Editing a nanobody against a Streptomyces Activator of HSP90 ATPase 1 family protein

Target, an Activator of HSP90 ATPase 1 family protein (possibly one domain of it): MPVGLTQDAGWEIGVSKTLPLPVAVVWDFLMSPEGLSLWLGPGAALPAEGDAALRSLRPRDRVRLSYGETVLQVAVSPAGDGRTVLRFHQEHMESAEERERQRAHWKGVMATIVRRVGE

Starting nanobody, numbered sequentially along the chain: QVQLQESGGGLVQAGGSLRLSCAASERTSNLEAMGWFRQGPGKEREFAAAILQLGGSTYYADSVKGRFTISRDNDKNTVYLQMNSLKPDDTAVYYCAALDILNDGGPYEAGEYDYWGQGTQVTVSS

Computed backbone of the complex, before any changes:
Amino acid sequence: MPVGLTQDAGWEIGVSKTLPLPVAVVWDFLMSPEGLSLWLGPGAALPAEGDAALRSLRPRDRVRLSYGETVLQVAVSPAGDGRTVLRFHQEHMESAEERERQRAHWKGVMATIVRRVGE
Amino acid sequence: QVQLQESGGGLVQAGGSLRLSCAASERTSNLEAMGWFRQGPGKEREFAAAILQLGGSTYYADSVKGRFTISRDNDKNTVYLQMNSLKPDDTAVYYCAALDILNDGGPYEAGEYDYWGQGTQVTVSS
């Protein structure tokens, strides 16, 4: 199979970065209005609790949500020494071209988050 | 942007050893991975070795496994490639590379890397 294609999940991509901040700090930023605007788009909010589009939410761990026709997961985990691994994973993309566009998008989102949390 | 500068290349006899260095212009602790790629005469650039920031995990191409060792000294912002038991087939330009955001596919593909050095020639004579 080509890189990034799975039999059950379609085209998928994941990107990660280790941040020099505790899990709680990173997560609380991601869930803030500013954070949500960065990774979900201007003025965005998570789907409400009970909405099927919010597929799961484990505070300070991960969230999965419907993202157009795809599924997006945002996860944080401890990396030792007070650091956090932040990961964006998107699955169920329809083509290699969409996958490459989304890879570039999530790398850009990650870079922006890194700059903001370092201010 | 991150600038990478390789050194340590040269001419060595088969069976010999060489240590390559790659100095980064930024703190290497801010890079998710650093690695080495090589391009032999008439060949495409290929993966040789990589080291991740998280956990210090190391990865090697099958052709160099057991002979090459990658290591990192974050205090000096430098990555090293210790090359032992060199063979004529190891003759190549060796490129240091770094990436800022790690892809799920791991550190194996040249297209995943954001920053590249100029390369250093290693020539292994028979």

All structures and effects on binding described here came from computation, and none was measured.

The first mutant, N103R/D104R in CDR3, ranked far lower than the starting design. The nanobody's Asp104 had formed a salt bridge with target Arg87 and hydrogen-bonded to the backbone of Gly14, while its Asn103 had only grazed target Gly14 and Arg103. The mutant could not be docked with confidence. Bringing positive charges toward the target's arginines was a plausible cause, though the edits were not tested separately.

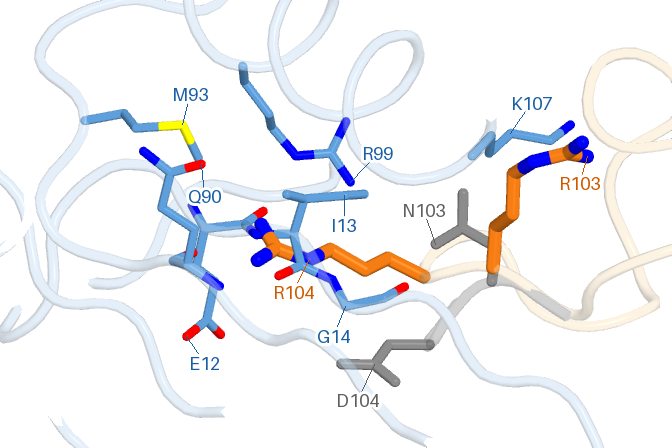
N103R/D104R laid onto the earlier pose near target Ile13, Gly14, Arg99 and Lys107, with old side chains gray, new ones orange and target residues blue. The close-ups each come from a single predicted structure, whose polar contacts are dashed; a bond that most other predictions lack is treated as absent in the text.

N30S/E112D ranked higher than the start and became the current lead. In CDR1, Ser30 kept the backbone hydrogen bond that Asn30 had made to target Lys17, and in CDR3, Asp112 kept the salt bridge to target Arg103 with a shorter side chain. Elsewhere, the nanobody's Glu32 lost some contact with target Thr18, and its Leu54 lost contact with Val85. The contacts did not explain the gain.

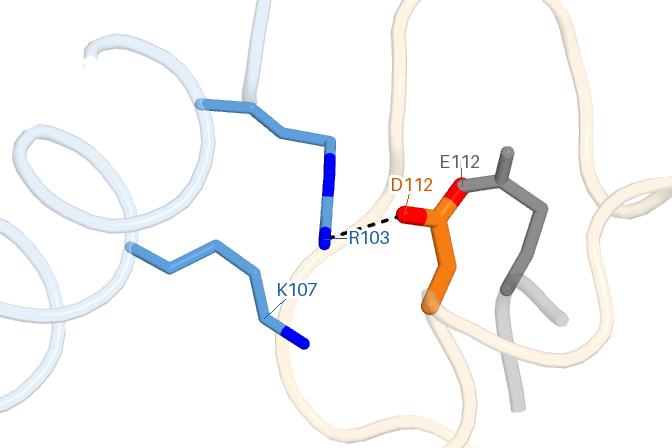
E112D beside target Arg103 and Lys107.

E32Y/D104T was computed to be strongly unfavorable. The nanobody's Glu32 had paired with target Lys17 and hydrogen-bonded to the Thr18 backbone, while its Asp104 had paired with Arg87. Neither tyrosine nor threonine can supply a negative charge for these basic partners, and no reliable pose emerged. Either edit, or both, could have been responsible.

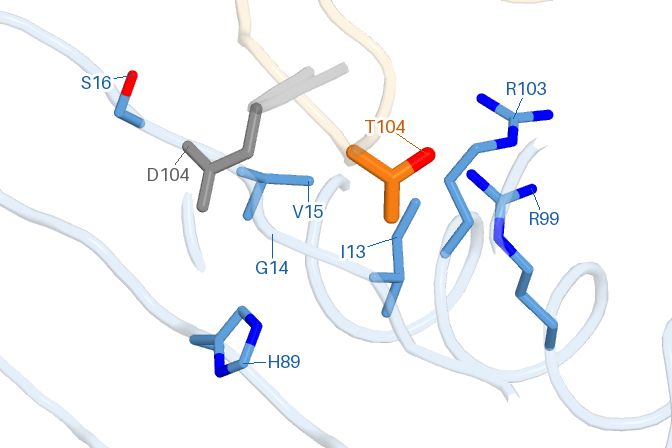
D104T laid onto the earlier pose, near target Gly14, Val15, Ser16 and His89.

With Y108S/E109D, the ranking stayed about level, and the current lead was retained. Neither of these CDR3 positions touched the target consistently before or after, which probably explained why even the loss of an aromatic ring mattered so little.

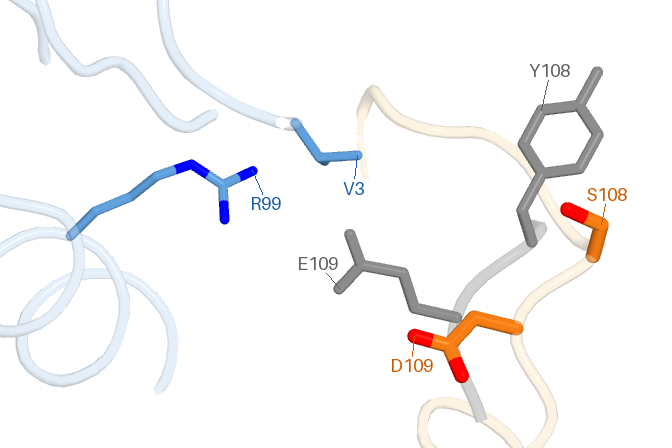
Y108S/E109D with target Val3 and Arg99.

I101V/L102V, also in CDR3, ranked far below the current lead. The nanobody's Ile101 had nestled between Val15 on a target strand and the helical residues Lys107, Met110 and Ala111. Valine, one carbon smaller, kept Val15 and Met110 and touched Ser16, but no longer reached Lys107 or Ala111. Val102 preserved the backbone hydrogen bond to target Ser16, and the nanobody's Glu32 regained contact with Thr18. Poorer filling of the hydrophobic site was a likely contributor, although the edit at 102 may also have cost something.

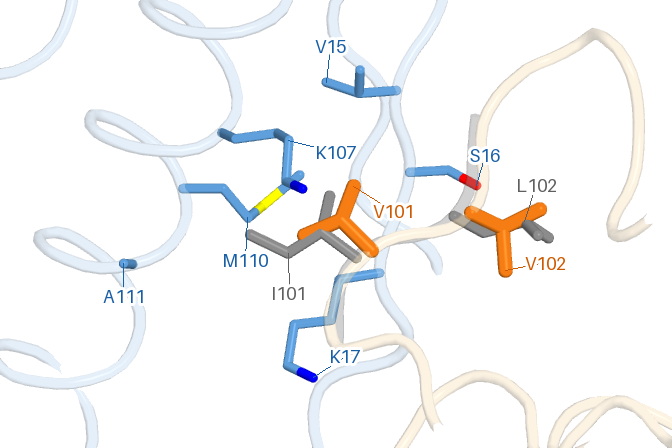
I101V/L102V among target Val15, Ser16, Lys107, Met110 and Ala111.

L54I/I101V was computed to be unfavorable. In CDR2, Leu54 had rested on target Ala79, whereas Ile54 lay against Thr18 and Arg83. Val101 again fell short of target Ala111, though it kept Lys107 this time. The drop was smaller than with I101V/L102V, hinting that the edit accompanying Val101 also mattered.

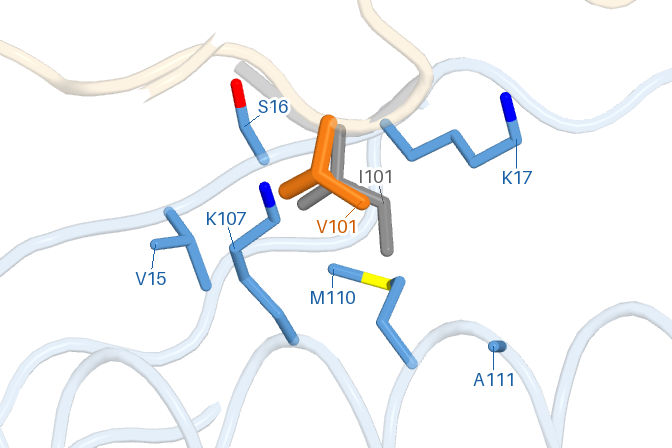
I101V facing target Val15, Lys107, Met110 and Ala111.

The single edit D104G ranked far lower. The nanobody lost the carboxylate that had paired with target Arg87, and the complex could no longer be modelled confidently. Glycine can still make a backbone hydrogen bond like the one to target Gly14, so the result pointed to the aspartate side chain, for its charge and perhaps for holding the loop in shape. That also fitted the earlier mutants carrying arginine or threonine here.

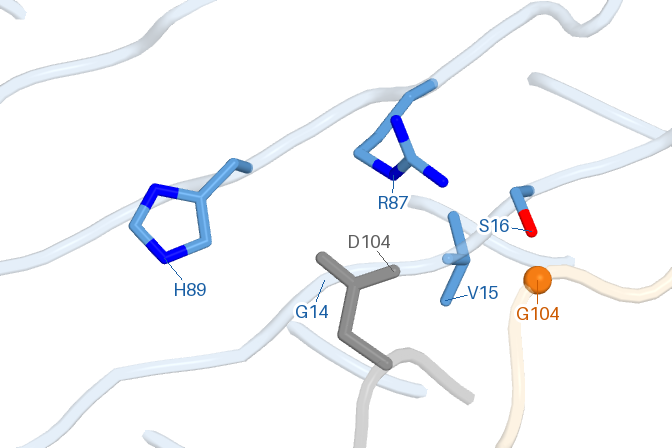
D104G laid onto the earlier pose, near target Gly14, Arg87 and His89.

D112S was computed to be unfavorable. The nanobody's Asp112 had formed a salt bridge with target Arg103, whereas serine merely brushed Lys107. A new contact between the nanobody's Asp104 and target Ile13 did not make up the difference. Since glutamate and aspartate had both made the bridge, negative charge seemed to be what was useful here.

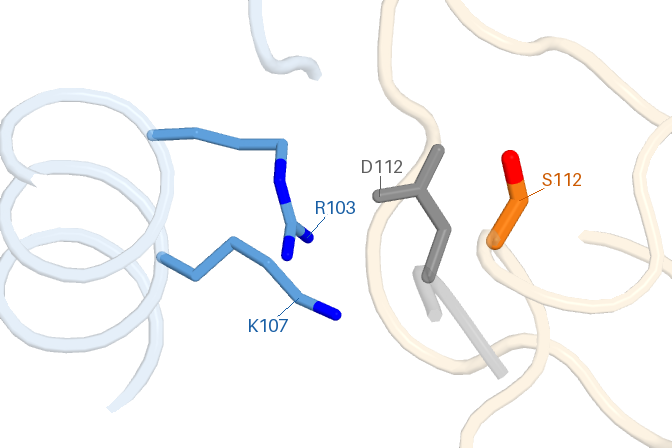
D112S near target Arg103 and Lys107.

L99I/N103E ranked higher and took over as the current lead. CDR3 position 99 had no stable target contact with either side chain. The nanobody's Asn103 had only skimmed target Ile13, Gly14, Arg99 and Arg103, but glutamate lay against target Arg103 and formed salt bridges with it and Lys107. The nanobody's Asp112 gave up its own bridge to that arginine, while Glu32 recovered its fuller contact with target Thr18. An acid better placed against the basic helical surface was the likeliest explanation, though an indirect contribution from Ile99 could not be excluded.

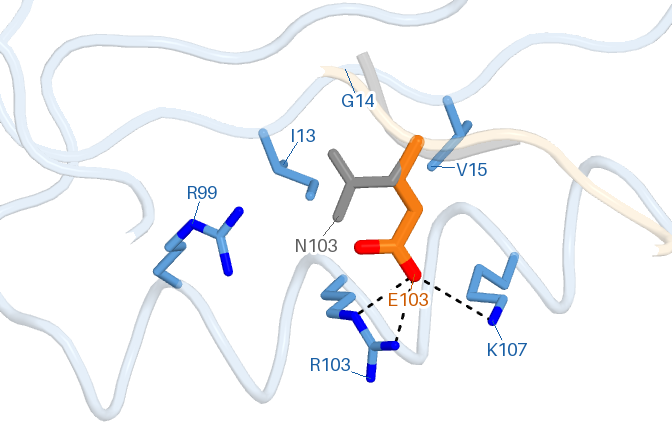
N103E near target Arg99, Arg103 and Lys107.

G106P was computed to be favorable and was carried into the current lead. This CDR3 position had no lasting target contact as either residue, and the nanobody's Glu32 actually lost its packing against target Thr18, so the contacts did not account for the improvement. Proline restricts the backbone far more than glycine does, and it may have steadied the loop in a shape suited to the target.

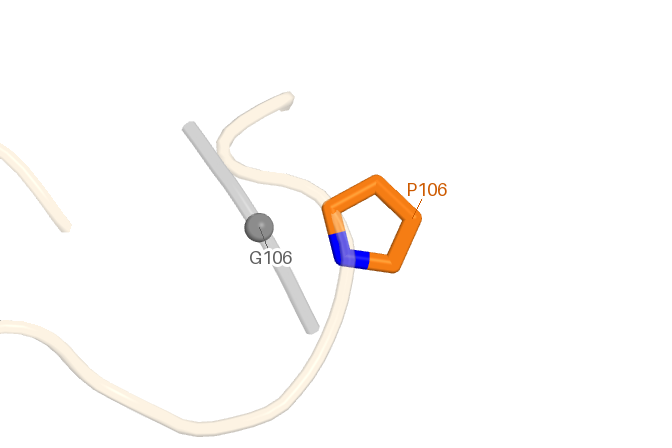
G106P, with no target residue close enough to be drawn.

E32Y/L54T ranked far lower than the current lead. It removed the nanobody glutamate that had paired with target Lys17 and hydrogen-bonded to Thr18, and it put a small polar residue where Leu54 had met target Ala79. No trustworthy pose was found. Both mutants containing Tyr32 had now behaved this way, suggesting a need for the glutamate, but each had carried another edit.

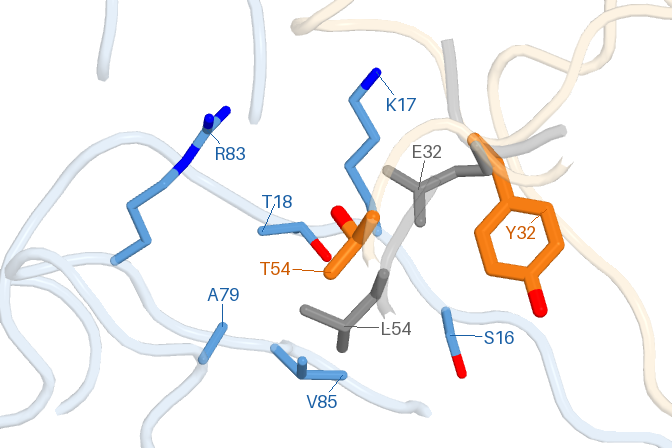
E32Y/L54T near target Lys17, Thr18, Ala79 and Val85.

I101V/L102V, tried again on the updated lead, was computed to be strongly unfavorable. Val101 held on to target Val15 and Met110 but lost Lys107 and Ala111. As before, Val102 kept the backbone bond to target Ser16, and Glu32 picked up contact with target Thr18. The edits adopted in between had not made this pair tolerable.

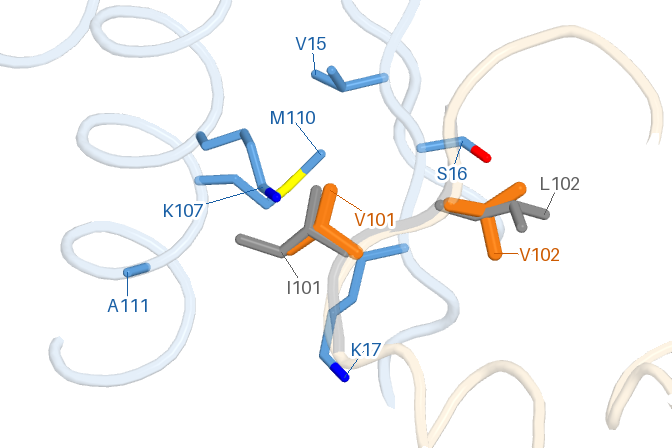
I101V/L102V beside target Val15, Ser16, Lys107, Met110 and Ala111.

L54K/I101V also ranked far lower. Lys54 left target Ala79 and made only glancing contact with Val85, and Val101 once more missed target Ala111. A charged side chain was probably a poor match for the small nonpolar patch that leucine had covered, but its share of the loss could not be separated from the valine's.

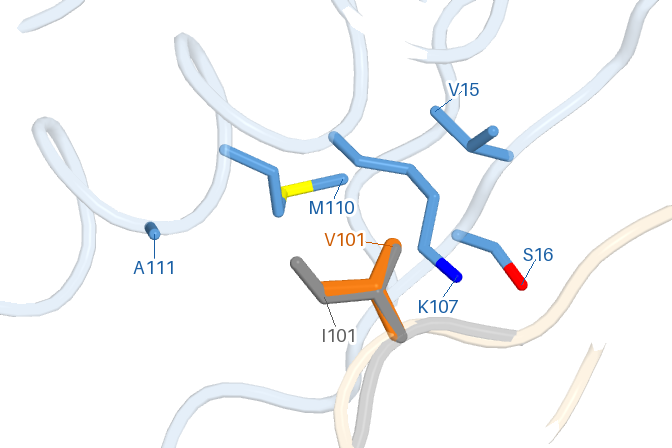
I101V next to target Val15, Lys107, Met110 and Ala111.

L54W/I101W was computed to be highly unfavorable. Tryptophans replaced the leucine on target Ala79 and the isoleucine between Val15 and Met110, and the predicted pose became uncertain. The large, rigid rings may not have fitted. Together with the valine mutants, this suggested that position 101 needed a particular size as well as hydrophobicity.

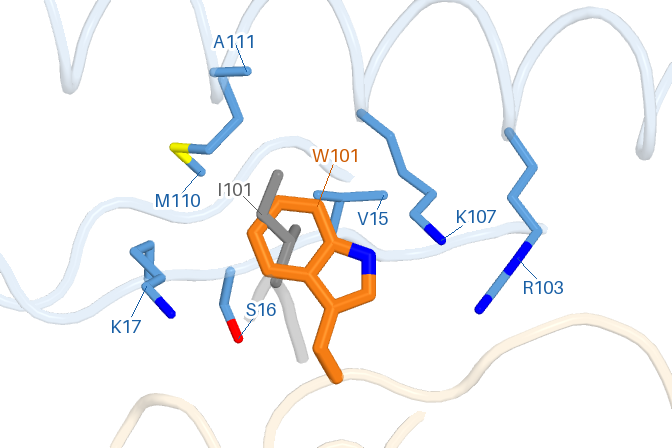
I101W among target Val15, Arg103, Lys107, Met110 and Ala111.

L102S/E103R fell far down the ranking. The nanobody's Glu103 had formed a salt bridge with target Arg103. Its replacement still touched that residue but placed a positive charge close to both it and target Arg99, making repulsion a likely cause. Ser102 kept the backbone bond to target Ser16, and Asp104 gained a hydrogen bond to the Gly14 backbone, but the nanobody's Ile101 lost contact with Val15. Removing Leu102 may therefore have contributed too.

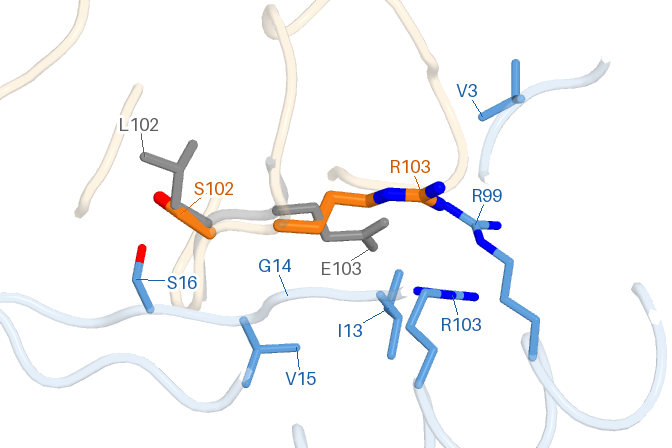
L102S/E103R near target Val15, Ser16, Arg99 and Arg103.

L54K/L102I ranked far lower as well. Lys54 lost target Ala79 and found no consistent partner, while Ile102 kept the backbone bond to target Ser16 and added packing against it. Position 101 was unedited here, so the loss strengthened the case that at least one of these leucines mattered in its own right.

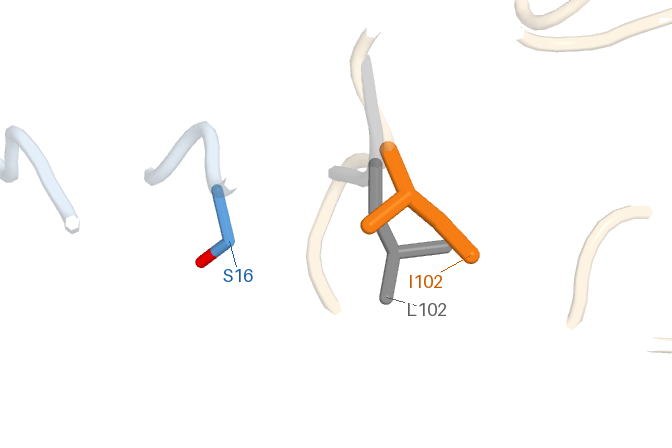
L102I beside target Ser16.

The best design overall carried N30S/L99I/N103E/G106P/E112D. It ranked far higher than the start, and its interface was predicted with confidence.

Final nanobody: QVQLQESGGGLVQAGGSLRLSCAASERTSSLEAMGWFRQGPGKEREFAAAILQLGGSTYYADSVKGRFTISRDNDKNTVYLQMNSLKPDDTAVYYCAAIDILEDGPPYEAGDYDYWGQGTQVTVSS

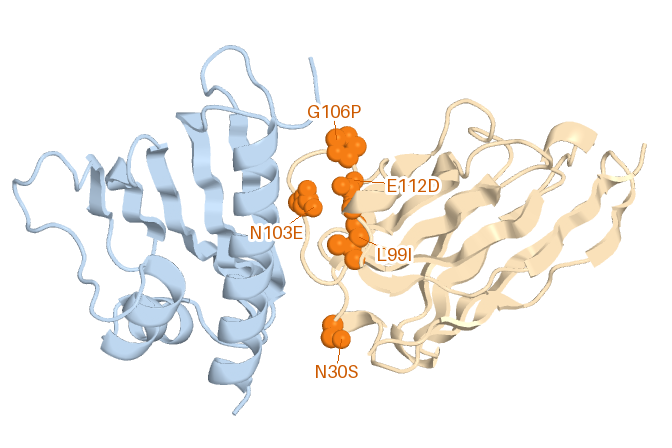
The whole final complex, with the target pale blue, the nanobody pale orange and side chains that differ from the start shown as orange spheres.

The predictions favored a nanobody that laid the backbone of CDR3 residues 102 and 104 along the target strand at Ser16 and Gly14 and met the surrounding basic residues with acids. In the final model, Asp104 paired with target Arg87, Glu103 with target Arg103, Asp114 with Lys107, and both Glu32 and Asp100 with Lys17. Asp104 had the most direct support, while Asp100 and Asp114 were never edited. Isoleucine was favored at 101, against target Val15, Met110 and Ala111, as was leucine at 54 and 102, although these positions were only ever changed in double mutants. Away from direct contact, proline was favored at 106, and 108 and 109 tolerated the edits tried. The changes to avoid, on these predictions, were removing the acids at 32, 104 or 112, putting positive charge at 54, 103 or 104, and making residue 101 either smaller or much bulkier.